The target was a DUF47 family protein from an Acidobacteriota bacterium.

Target sequence: MRVMPKAAAGRLLMFKLAVLPPAVATLAEIIEASSRALVKAVEAMAEGDHVMEHLIEINRLEDEADRVNRQALAELFDTEKNAIELIKLKEIYEILESATDLCEDAANVIESVVVKNA

Starting nanobody, numbered sequentially along the chain: QVQLVETGGGLVQAGGSLRLSCAASGNIGNVDYMGWYRQAPGKQRELVAAILEDGITVYADSVQGRFTISRDNAKNAVYLQMNSLTPEDTAVYFCNAFIINEGPKPTLNQYWGQGTQVTVSS

This is the structural model for those sequences.
């Protein structure tokens, strides 16, 4: 499974949203940063370097994504009057949250390997 | 004795495709991680793609969207489908695997293949 899910990109194209909330861009940036930190964690593991700093960064980014997602959903339900648009945006946020969860899951797998090798 | 064997390298024209395979030979236990690295002349070895036991995949930015890693658990094999190749992809490609031995304190054993040359001509 890829770190950056194709499902979110496909939903953006299919829904043809006129304006994307800033939170979509923020979550995409967090996913990209998490993916880069995950690459560094895998490389550090293979080279026998310190892995934990990269895993800590992934966890920090997941916490940030969680906060952004929760705030974006709250704002969506408070401000969006059109039920169809609300459903579209809610689906995009759910897909983006799932991507950050997958990065955290990968980090947990790597952490387990590092602890078992210590 | 565990040995990783890479196949599928070779010479290809830019824009072409190759599929690399890596199979573990010997009495292999649980394989927790498999991945591909590459090393071009005069450069450090770099991650290309990895696939974790749970199926999560990781790709370097330079290959995202062009390369696909996959795994066949029954064969203890990993594959790298490489599409839209460019001369910058020219390198020796190495298979990498981590095997965790079960027990009260599991230990991690890392293995590398001998490498397979990929050459992309313009």
């Amino acid at each position: 499974m890829r770190v950056m899910p194709k499902a979110a990109a496909g939903r953006l194209l299919m829904f043809k949203l006129a304006v994307l909330p800033p939170a979509v861009a923020t979550l995409a940036e967090i996913i990209e940063a998490s993916s880069r930190a995950l690459v560094k964690a895998v490389e550090a593991m293979a080279e026998g370097d310190h892995v934990m700093e990269h895993l800590i960064e992934i966890n920090r980014l997941e916490d940030e994504a969680d906060r952004v997602n929760r705030q974006a959903l709250a704002e969506l339900f408070d401000t969006e009057k059109n039920a169809i648009e609300l459903i579209k945006l809610k689906e995009i946020y759910e897909i983006l949250e799932s991507a950050t969860d997958l990065c955290e899951d990968a980090a947990n797998v790597i952490e387990s390997v590092v602890v078992k090798n210590a | 004795q565990v040995q990783l064997v890479e196949t599928g390298g070779g010479l290809v024209q830019a824009g072409g495709s190759l599929r690399l395979s890596c199979a573990a030979s010997g009495n292999i236990g649980n394989v927790d991680y498999m991945g591909w690295y590459r090393q071009a002349p005069g450069k450090q070895r770099e991650l290309v793609a990895a696939i974790l036991e749970d199926g999560i995949t990781v790709y370097a930015d330079s290959v995202q969207g062009r390369f696909t890693i996959s795994r066949d658990n029954a064969k203890n094999a990993v594959y790298l489908q490489m599409n839209s190749l460019t001369p910058e992809d020219t390198a020796v490609y190495f298979c990498n695997a981590f095997i965790i031995n079960e027990g009260p304190k599991p230990t991690l054993n890392q293995y590398w293949g001998q490498g397979t040359q990929v050459t992309v001509s313009s």

All structures and binding effects were computed rather than measured, so experiments might show otherwise.

## Trial 1: Q110L

Q110L in the binder's CDR3 gave a predicted poorer binder than the reference, the best design so far, which was initially the starting nanobody. Q110 had rested against target A46 and hydrogen-bonded to its backbone. Leucine has no polar side-chain group to make that bond, which may explain the loss, although the variant could not be placed reliably on the target.

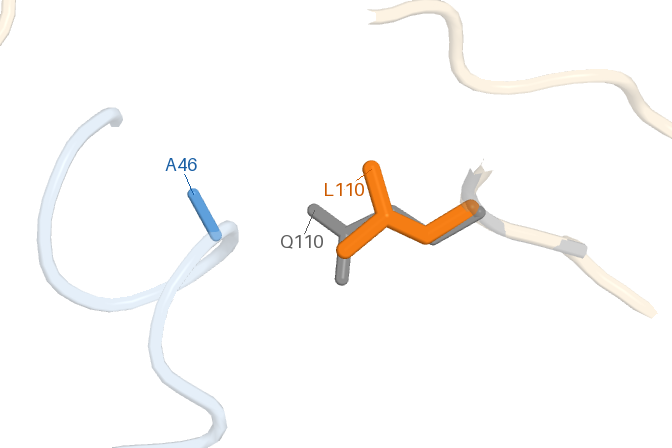
Q110L overlaid on the reference pose near target A46, with the old side chain gray, the new one orange and target residues blue. Only one of the repeated predictions is pictured each time, with dashes for its possible hydrogen bonds; the text goes by what most predictions agree on, which may be fewer bonds.

## Trial 2: F98V

Predicted affinity for the F98V variant went down. In CDR3, the ring of F98 had lain against target M45 and A46. The variant's binding geometry was uncertain, but valine is much shorter and probably could not cover the same nonpolar surface.

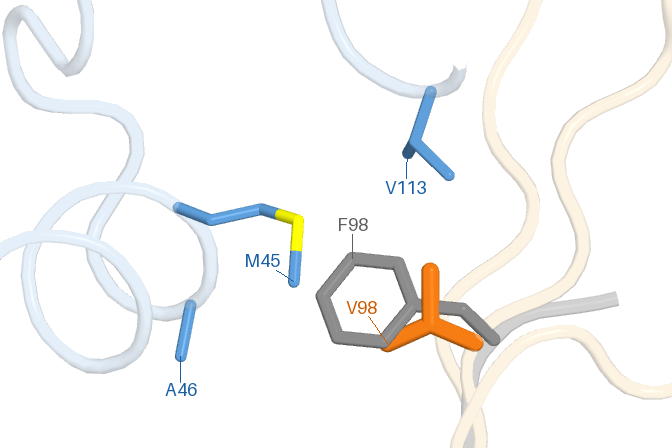
F98V overlaid on the reference pose, with target M45, A46 and V113.

## Trial 3: I56H

I56H seemed to diminish predicted affinity. I56, in CDR2, had contacted target L102, D105 and A106, and no dependable arrangement emerged with histidine in its place. The polar imidazole ring may have been a poor match for the leucine and alanine of this patch.

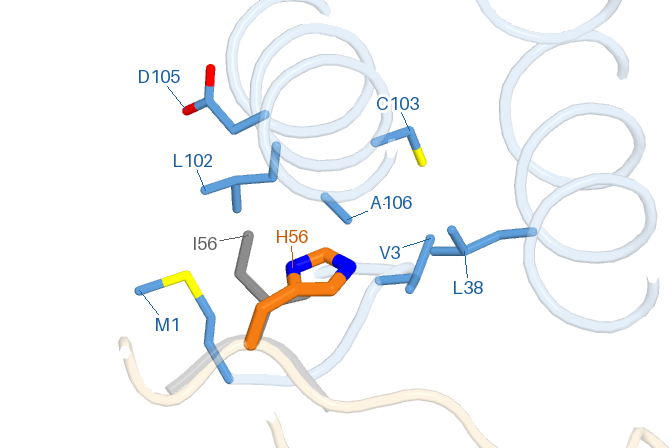
I56H overlaid on the reference pose, with target residues including L102, D105 and A106.

## Trial 4: P106I

The computed binding call for P106I was a loss. Binder P106, in CDR3, had made no consistent contact with the target, and the variant's placement was unresolved, so contacts did not explain the result. Proline restricts the backbone and may have helped hold the loop in shape.

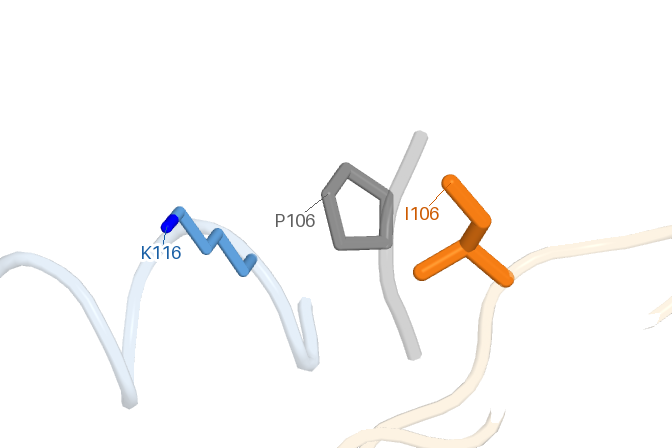
P106I overlaid on the reference pose, with target K116.

## Trial 5: T57D

T57D in CDR2 was predicted to give a poorer binder than the reference. T57 had only grazed target V3, and the aspartate variant found no well-defined position on the target. So faint a contact offered little explanation, though a new charge between the interface residues I56 and V58 might have disturbed that stretch of the binder.

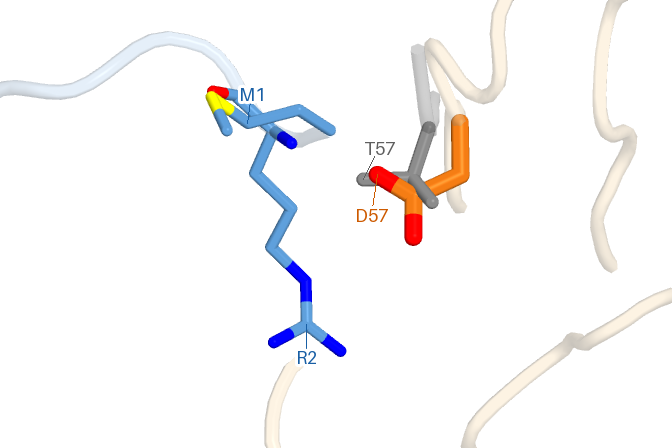
T57D, with target M1 and R2.

## Trial 6: V58I

Predicted affinity for the V58I variant went up. In CDR2, V58 had touched target L38 and V39, whereas I58 was seen against V39 alone, so the gain did not come from reaching new partners. Isoleucine keeps valine's branched, nonpolar character and adds a carbon, which perhaps gave a snugger fit against the helix. V58I was carried forward in the new reference.

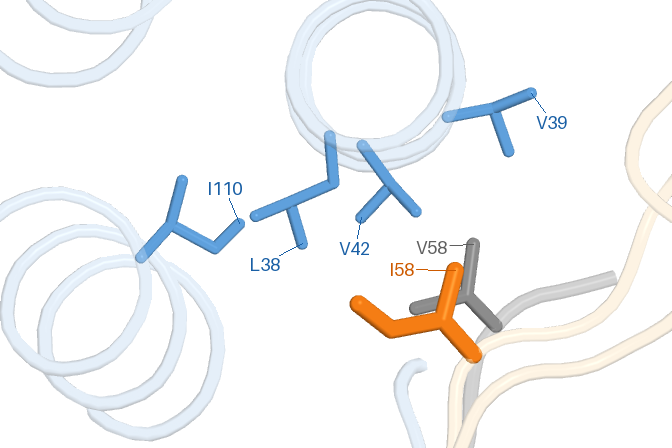
V58I, with target L38, V39, V42 and I110.

## Trial 7: L108V

L108V seemed to leave predicted affinity intact. L108, in CDR3, had contacted target V113, K116 and N117, with a hydrogen bond from its backbone to N117. The shorter valine gave up V113, kept the rest and added a backbone-to-backbone hydrogen bond with K116.

Elsewhere, binder D32 exchanged its salt bridge with K116 for contact with V113, and binder R45 gained a salt bridge with target E47. These changes apparently balanced out, and the mutation was not adopted here.

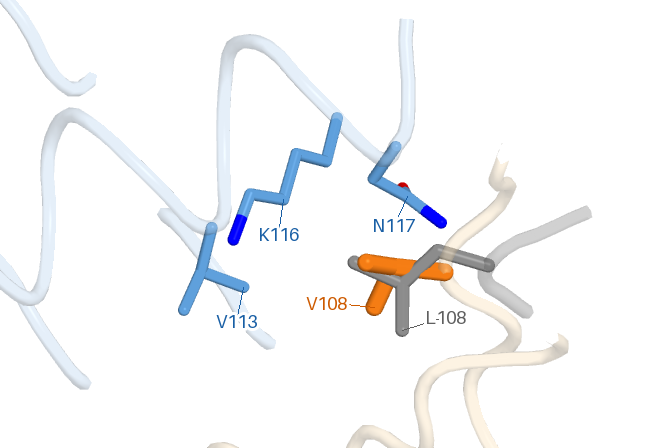
L108V, with target V113, K116 and N117.

## Trial 8: F98Y

The computed binding call for F98Y was a large loss. In the current reference, F98 sat against target M45, V113 and N117, but the tyrosine variant could not be positioned with confidence. Tyrosine adds only a hydroxyl, suggesting that this site either lacked room for it or could not satisfy a buried polar group.

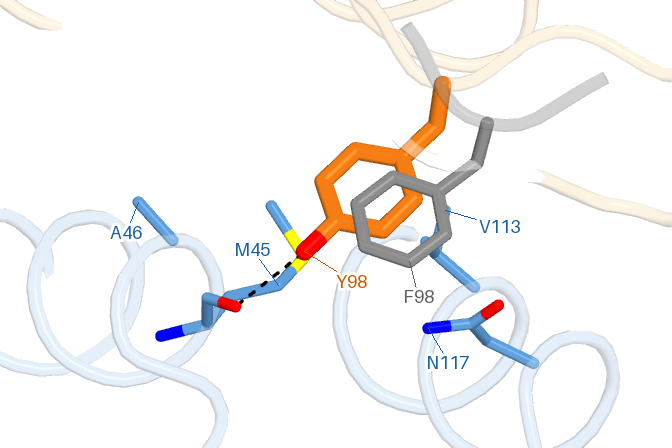
F98Y, with target M45, A46, V113 and N117.

## Trial 9: Y59E

With Y59E in CDR2, the binder was predicted to be on par with the reference. Y59 had leaned on target R2, while glutamate only brushed R2 and V39 and formed no salt bridge despite its opposite charge to arginine. Binder L52 also picked up contact with target I110. The ring at position 59 appeared dispensable, but the reference was kept.

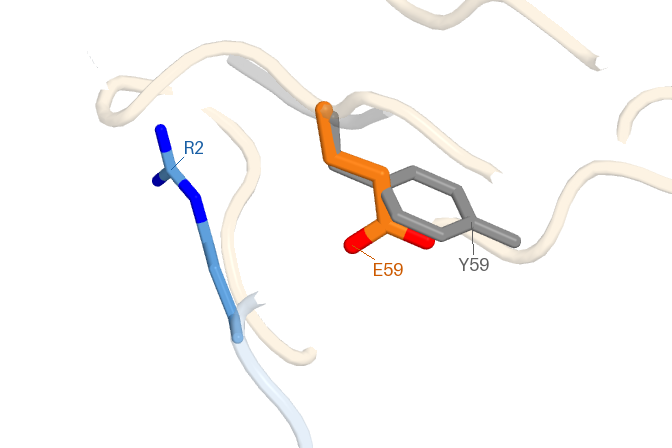
Y59E, with target R2.

## Trial 10: L52S and F98Y

Predicted affinity for the variant combining L52S and F98Y went down sharply. L52, in CDR2, had covered target A106 and V109, and F98 had met M45, V113 and N117; the new complex was too uncertain to read. Serine removes most of leucine's nonpolar bulk, but F98Y alone had already caused a large predicted loss, so the effect of L52S could not be separated.

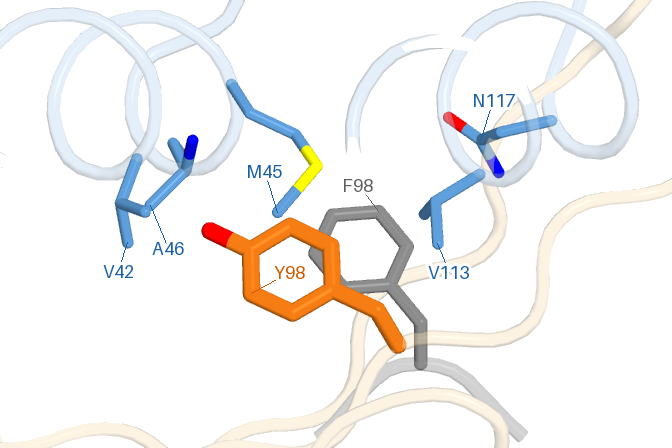
F98Y from the double variant overlaid on the reference pose, with target residues including M45, V113 and N117.

## Trial 11: L52M and Y59V

Together, L52M and Y59V seemed to diminish predicted affinity greatly. L52 had contacted target A106 and V109, and Y59 had contacted R2, but no trustworthy geometry was obtained for their replacements. Methionine is nonpolar like leucine, yet longer and more flexible, and may have fitted less well. Position 59 had tolerated glutamate, which cast some suspicion on L52M, but neither mutation was tested alone.

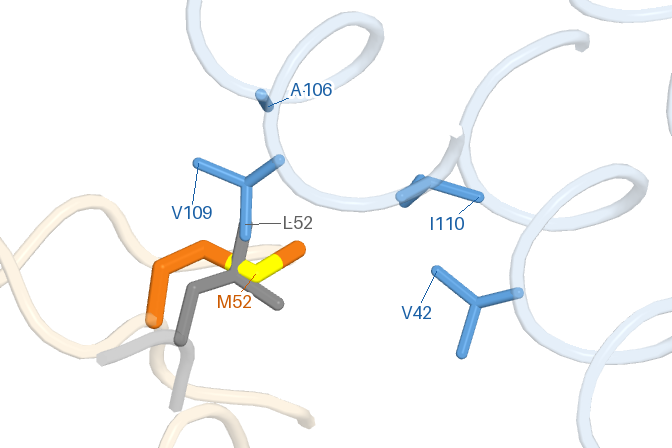
L52M from the double variant, with target V42, A106, V109 and I110.

## Trial 12: Y33I

The computed binding call for Y33I was a large gain. In CDR1, Y33 had lain against target V42 and M45. Isoleucine kept M45, left V42 and reached I110 and V113, so it joined nonpolar residues from two helical stretches. A compact aliphatic side chain probably nested among them better than a broad ring bearing a hydroxyl.

Binder R45 gained the salt bridge with target E47, and binder D32 lost the one with K116. Both shifts had also accompanied L108V without a predicted benefit, which pointed to the new packing as the likelier cause. Y33I joined V58I in the reference.

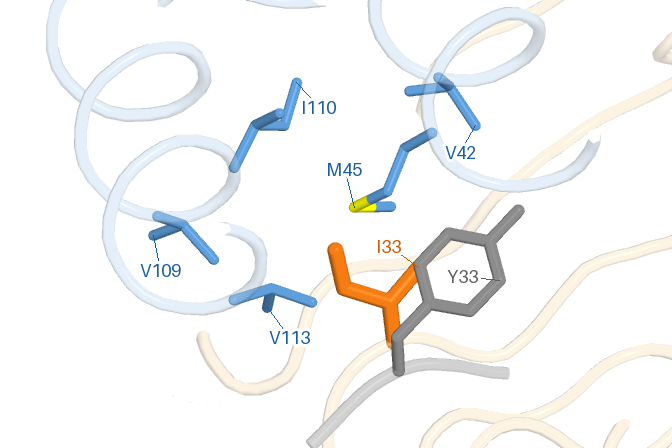
Y33I, with target V42, M45, V109, I110 and V113.

## Trial 13: Y59N

Y59N gave a binder modelled as on par with the reference. By now Y59 made only glancing contact with target V39, and asparagine did the same. Binder I56 lost its contacts with target D105 and A106, without an evident cost. The mutation was not retained.

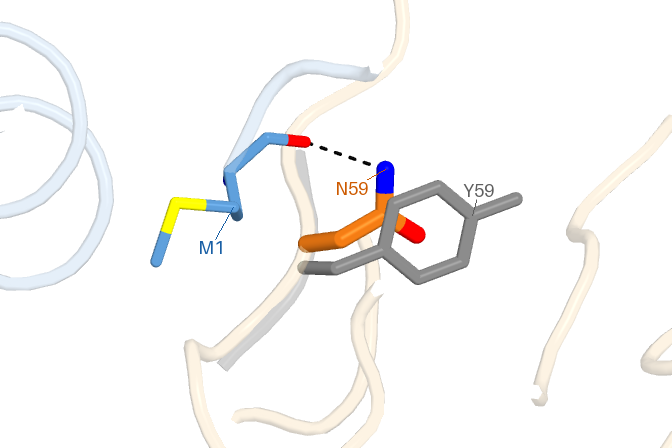
Y59N, with target M1.

## Trial 14: Y59H

Predicted affinity for the Y59H variant stayed about the same. Histidine, like tyrosine, merely skimmed target V39. With glutamate and asparagine also tolerated, position 59 appeared to lie at the rim of the interface, where side-chain chemistry mattered little. The reference kept Y59.

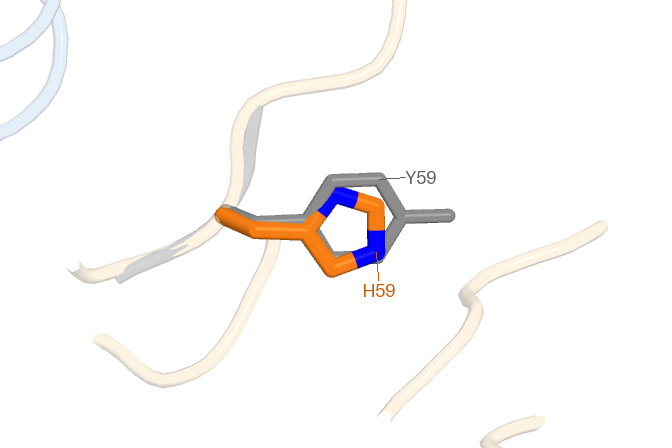
Y59H, with no target residue close enough to be drawn.

## Trial 15: F98Q

F98Q seemed to diminish predicted affinity severely. Of the target residues that F98 had touched, glutamine kept M45 but lost V113 and N117. Other contacts went too: binder Y37 lost its hydrogen bond to the backbone of target V42, and binder L108 lost both its contact with K116 and its backbone hydrogen bond to N117. The phenyl ring thus appeared to support neighboring interactions in a way that a flexible polar side chain could not.

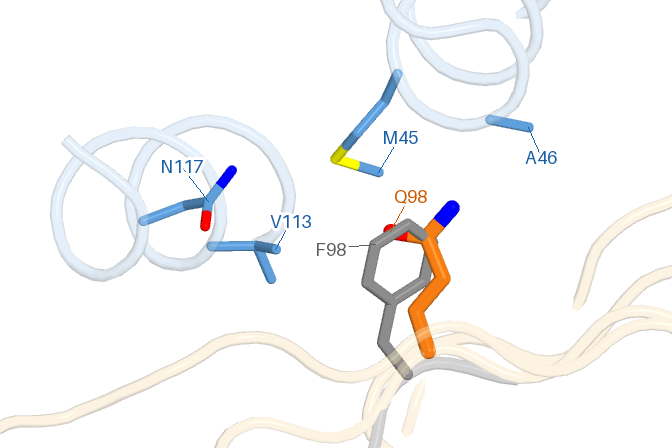
F98Q, with target M45, A46, V113 and N117.

## Trial 16: L52V and F98H

The computed binding call for L52V with F98H was a large loss. Valine at 52 kept target V109 but no longer reached A106, while histidine at 98 kept M45 and V113 but lost N117. Binder I100 gained contact with K116, and L108 lost its backbone hydrogen bond to N117. Both mutations reduced nonpolar surface at the interface, so either or both could have been responsible.

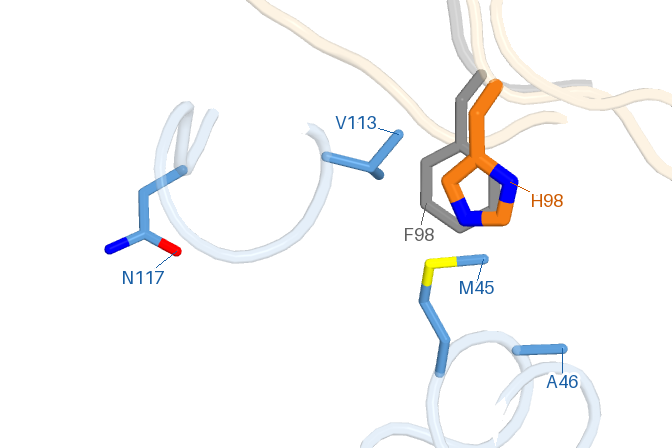
F98H from the double variant, with target M45, A46, V113 and N117.

## Trial 17: L52P

L52P was predicted to make the binder poorer than the reference. Like valine, proline stayed against target V109 but lost A106. Because this mutation came alone, it gave more direct support to the idea that leucine's reach and shape suited the site, although proline might also have strained the CDR2 backbone.

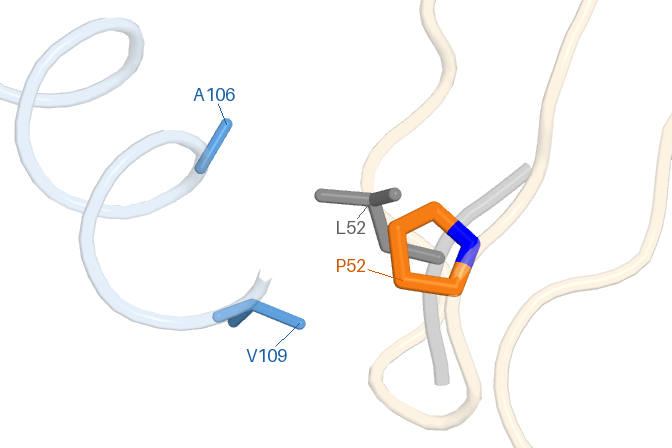
L52P, with target A106 and V109.

## Trial 18: I56Y and L108V

Predicted affinity for the variant combining I56Y and L108V went up. Tyrosine at 56 kept target L102 and A106 and exchanged D105 for L38. As before, V108 gave up V113, kept its interactions with K116 and N117, and added a backbone-to-backbone hydrogen bond with K116. Binder F98 lost contact with N117.

L108V alone had been neutral, making I56Y the likelier source of the gain, though that comparison predated Y33I. Tyrosine's larger, more hydrophobic ring may have spanned L38 and L102 in a way that histidine's could not. Both mutations entered the reference.

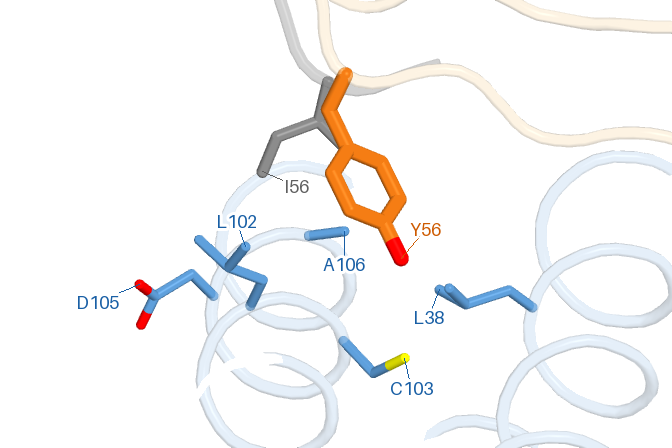
I56Y from the double variant, with target residues including L38, L102, D105 and A106.

## Trial 19: L52N and T107N

L52N with T107N seemed to diminish predicted affinity greatly. L52 had rested on target A106 and V109, whereas T107, in CDR3, had only brushed K116. The variant had no reliable placement. A polar amide facing alanine and valine was a plausible cause, but the pairing left the contribution of each mutation open, and neither was kept.

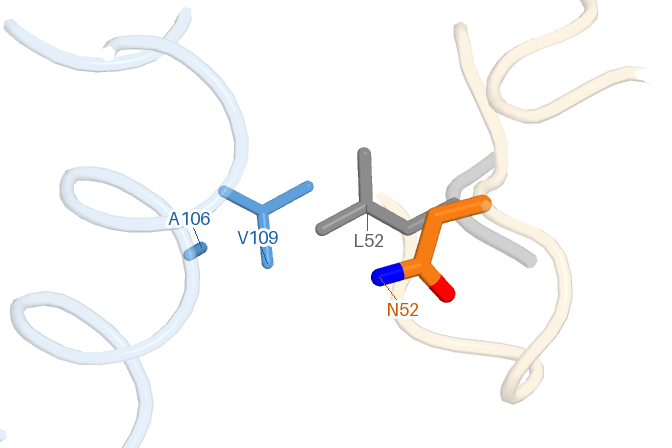
L52N from the double variant overlaid on the reference pose, with target A106 and V109.

## The final design and the target's preferences

The best design overall came from trial 18 and carried Y33I, I56Y, V58I and L108V. It was predicted to bind far better than the starting nanobody, with a confidently modelled interface.

Final sequence: QVQLVETGGGLVQAGGSLRLSCAASGNIGNVDIMGWYRQAPGKQRELVAAILEDGYTIYADSVQGRFTISRDNAKNAVYLQMNSLTPEDTAVYFCNAFIINEGPKPTVNQYWGQGTQVTVSS

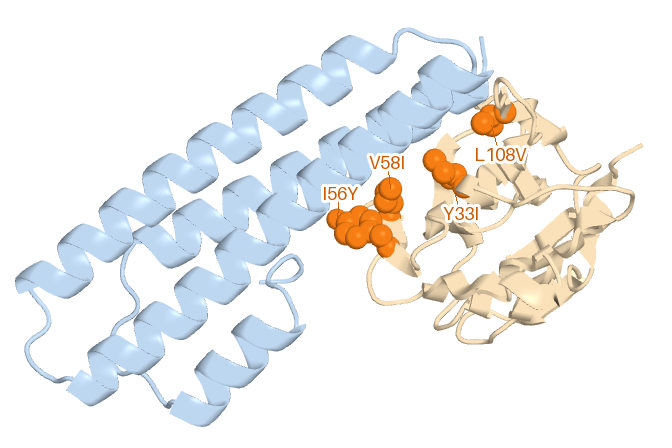
The whole final complex, with the target pale blue, the binder pale orange and side chains that differ from the start as orange spheres.

The predictions favored close nonpolar packing against the target's helices. That meant phenylalanine at binder position 98 against M45 and V113, isoleucine rather than tyrosine at 33 near V113, and leucine at 52 over A106 and V109. They also favored isoleucine at 58 beside L38 and V39 and, with V108 present, tyrosine at 56 across L38, L102 and A106. Leucine and valine both served at 108, where the hydrogen bonds came from the backbone.

The framework and polar contacts completed the modelled interface. Binder L47 covered target V39, V42 and E43, while Y37 and Q110 hydrogen-bonded to the backbones of V42 and A46, respectively. Binder R45 and D61 formed salt bridges with target E47 and R36. Among these binder residues only Q110 was tested, and the predictions favored its amide over leucine.

The predictions argued against smaller or more polar residues at 98, histidine at 56, aspartate at 57 and isoleucine in place of P106. Every variant that replaced L52 also fared worse, although most carried a second mutation. Position 59 was the most forgiving, accepting glutamate, asparagine or histidine with no clear change in predicted affinity.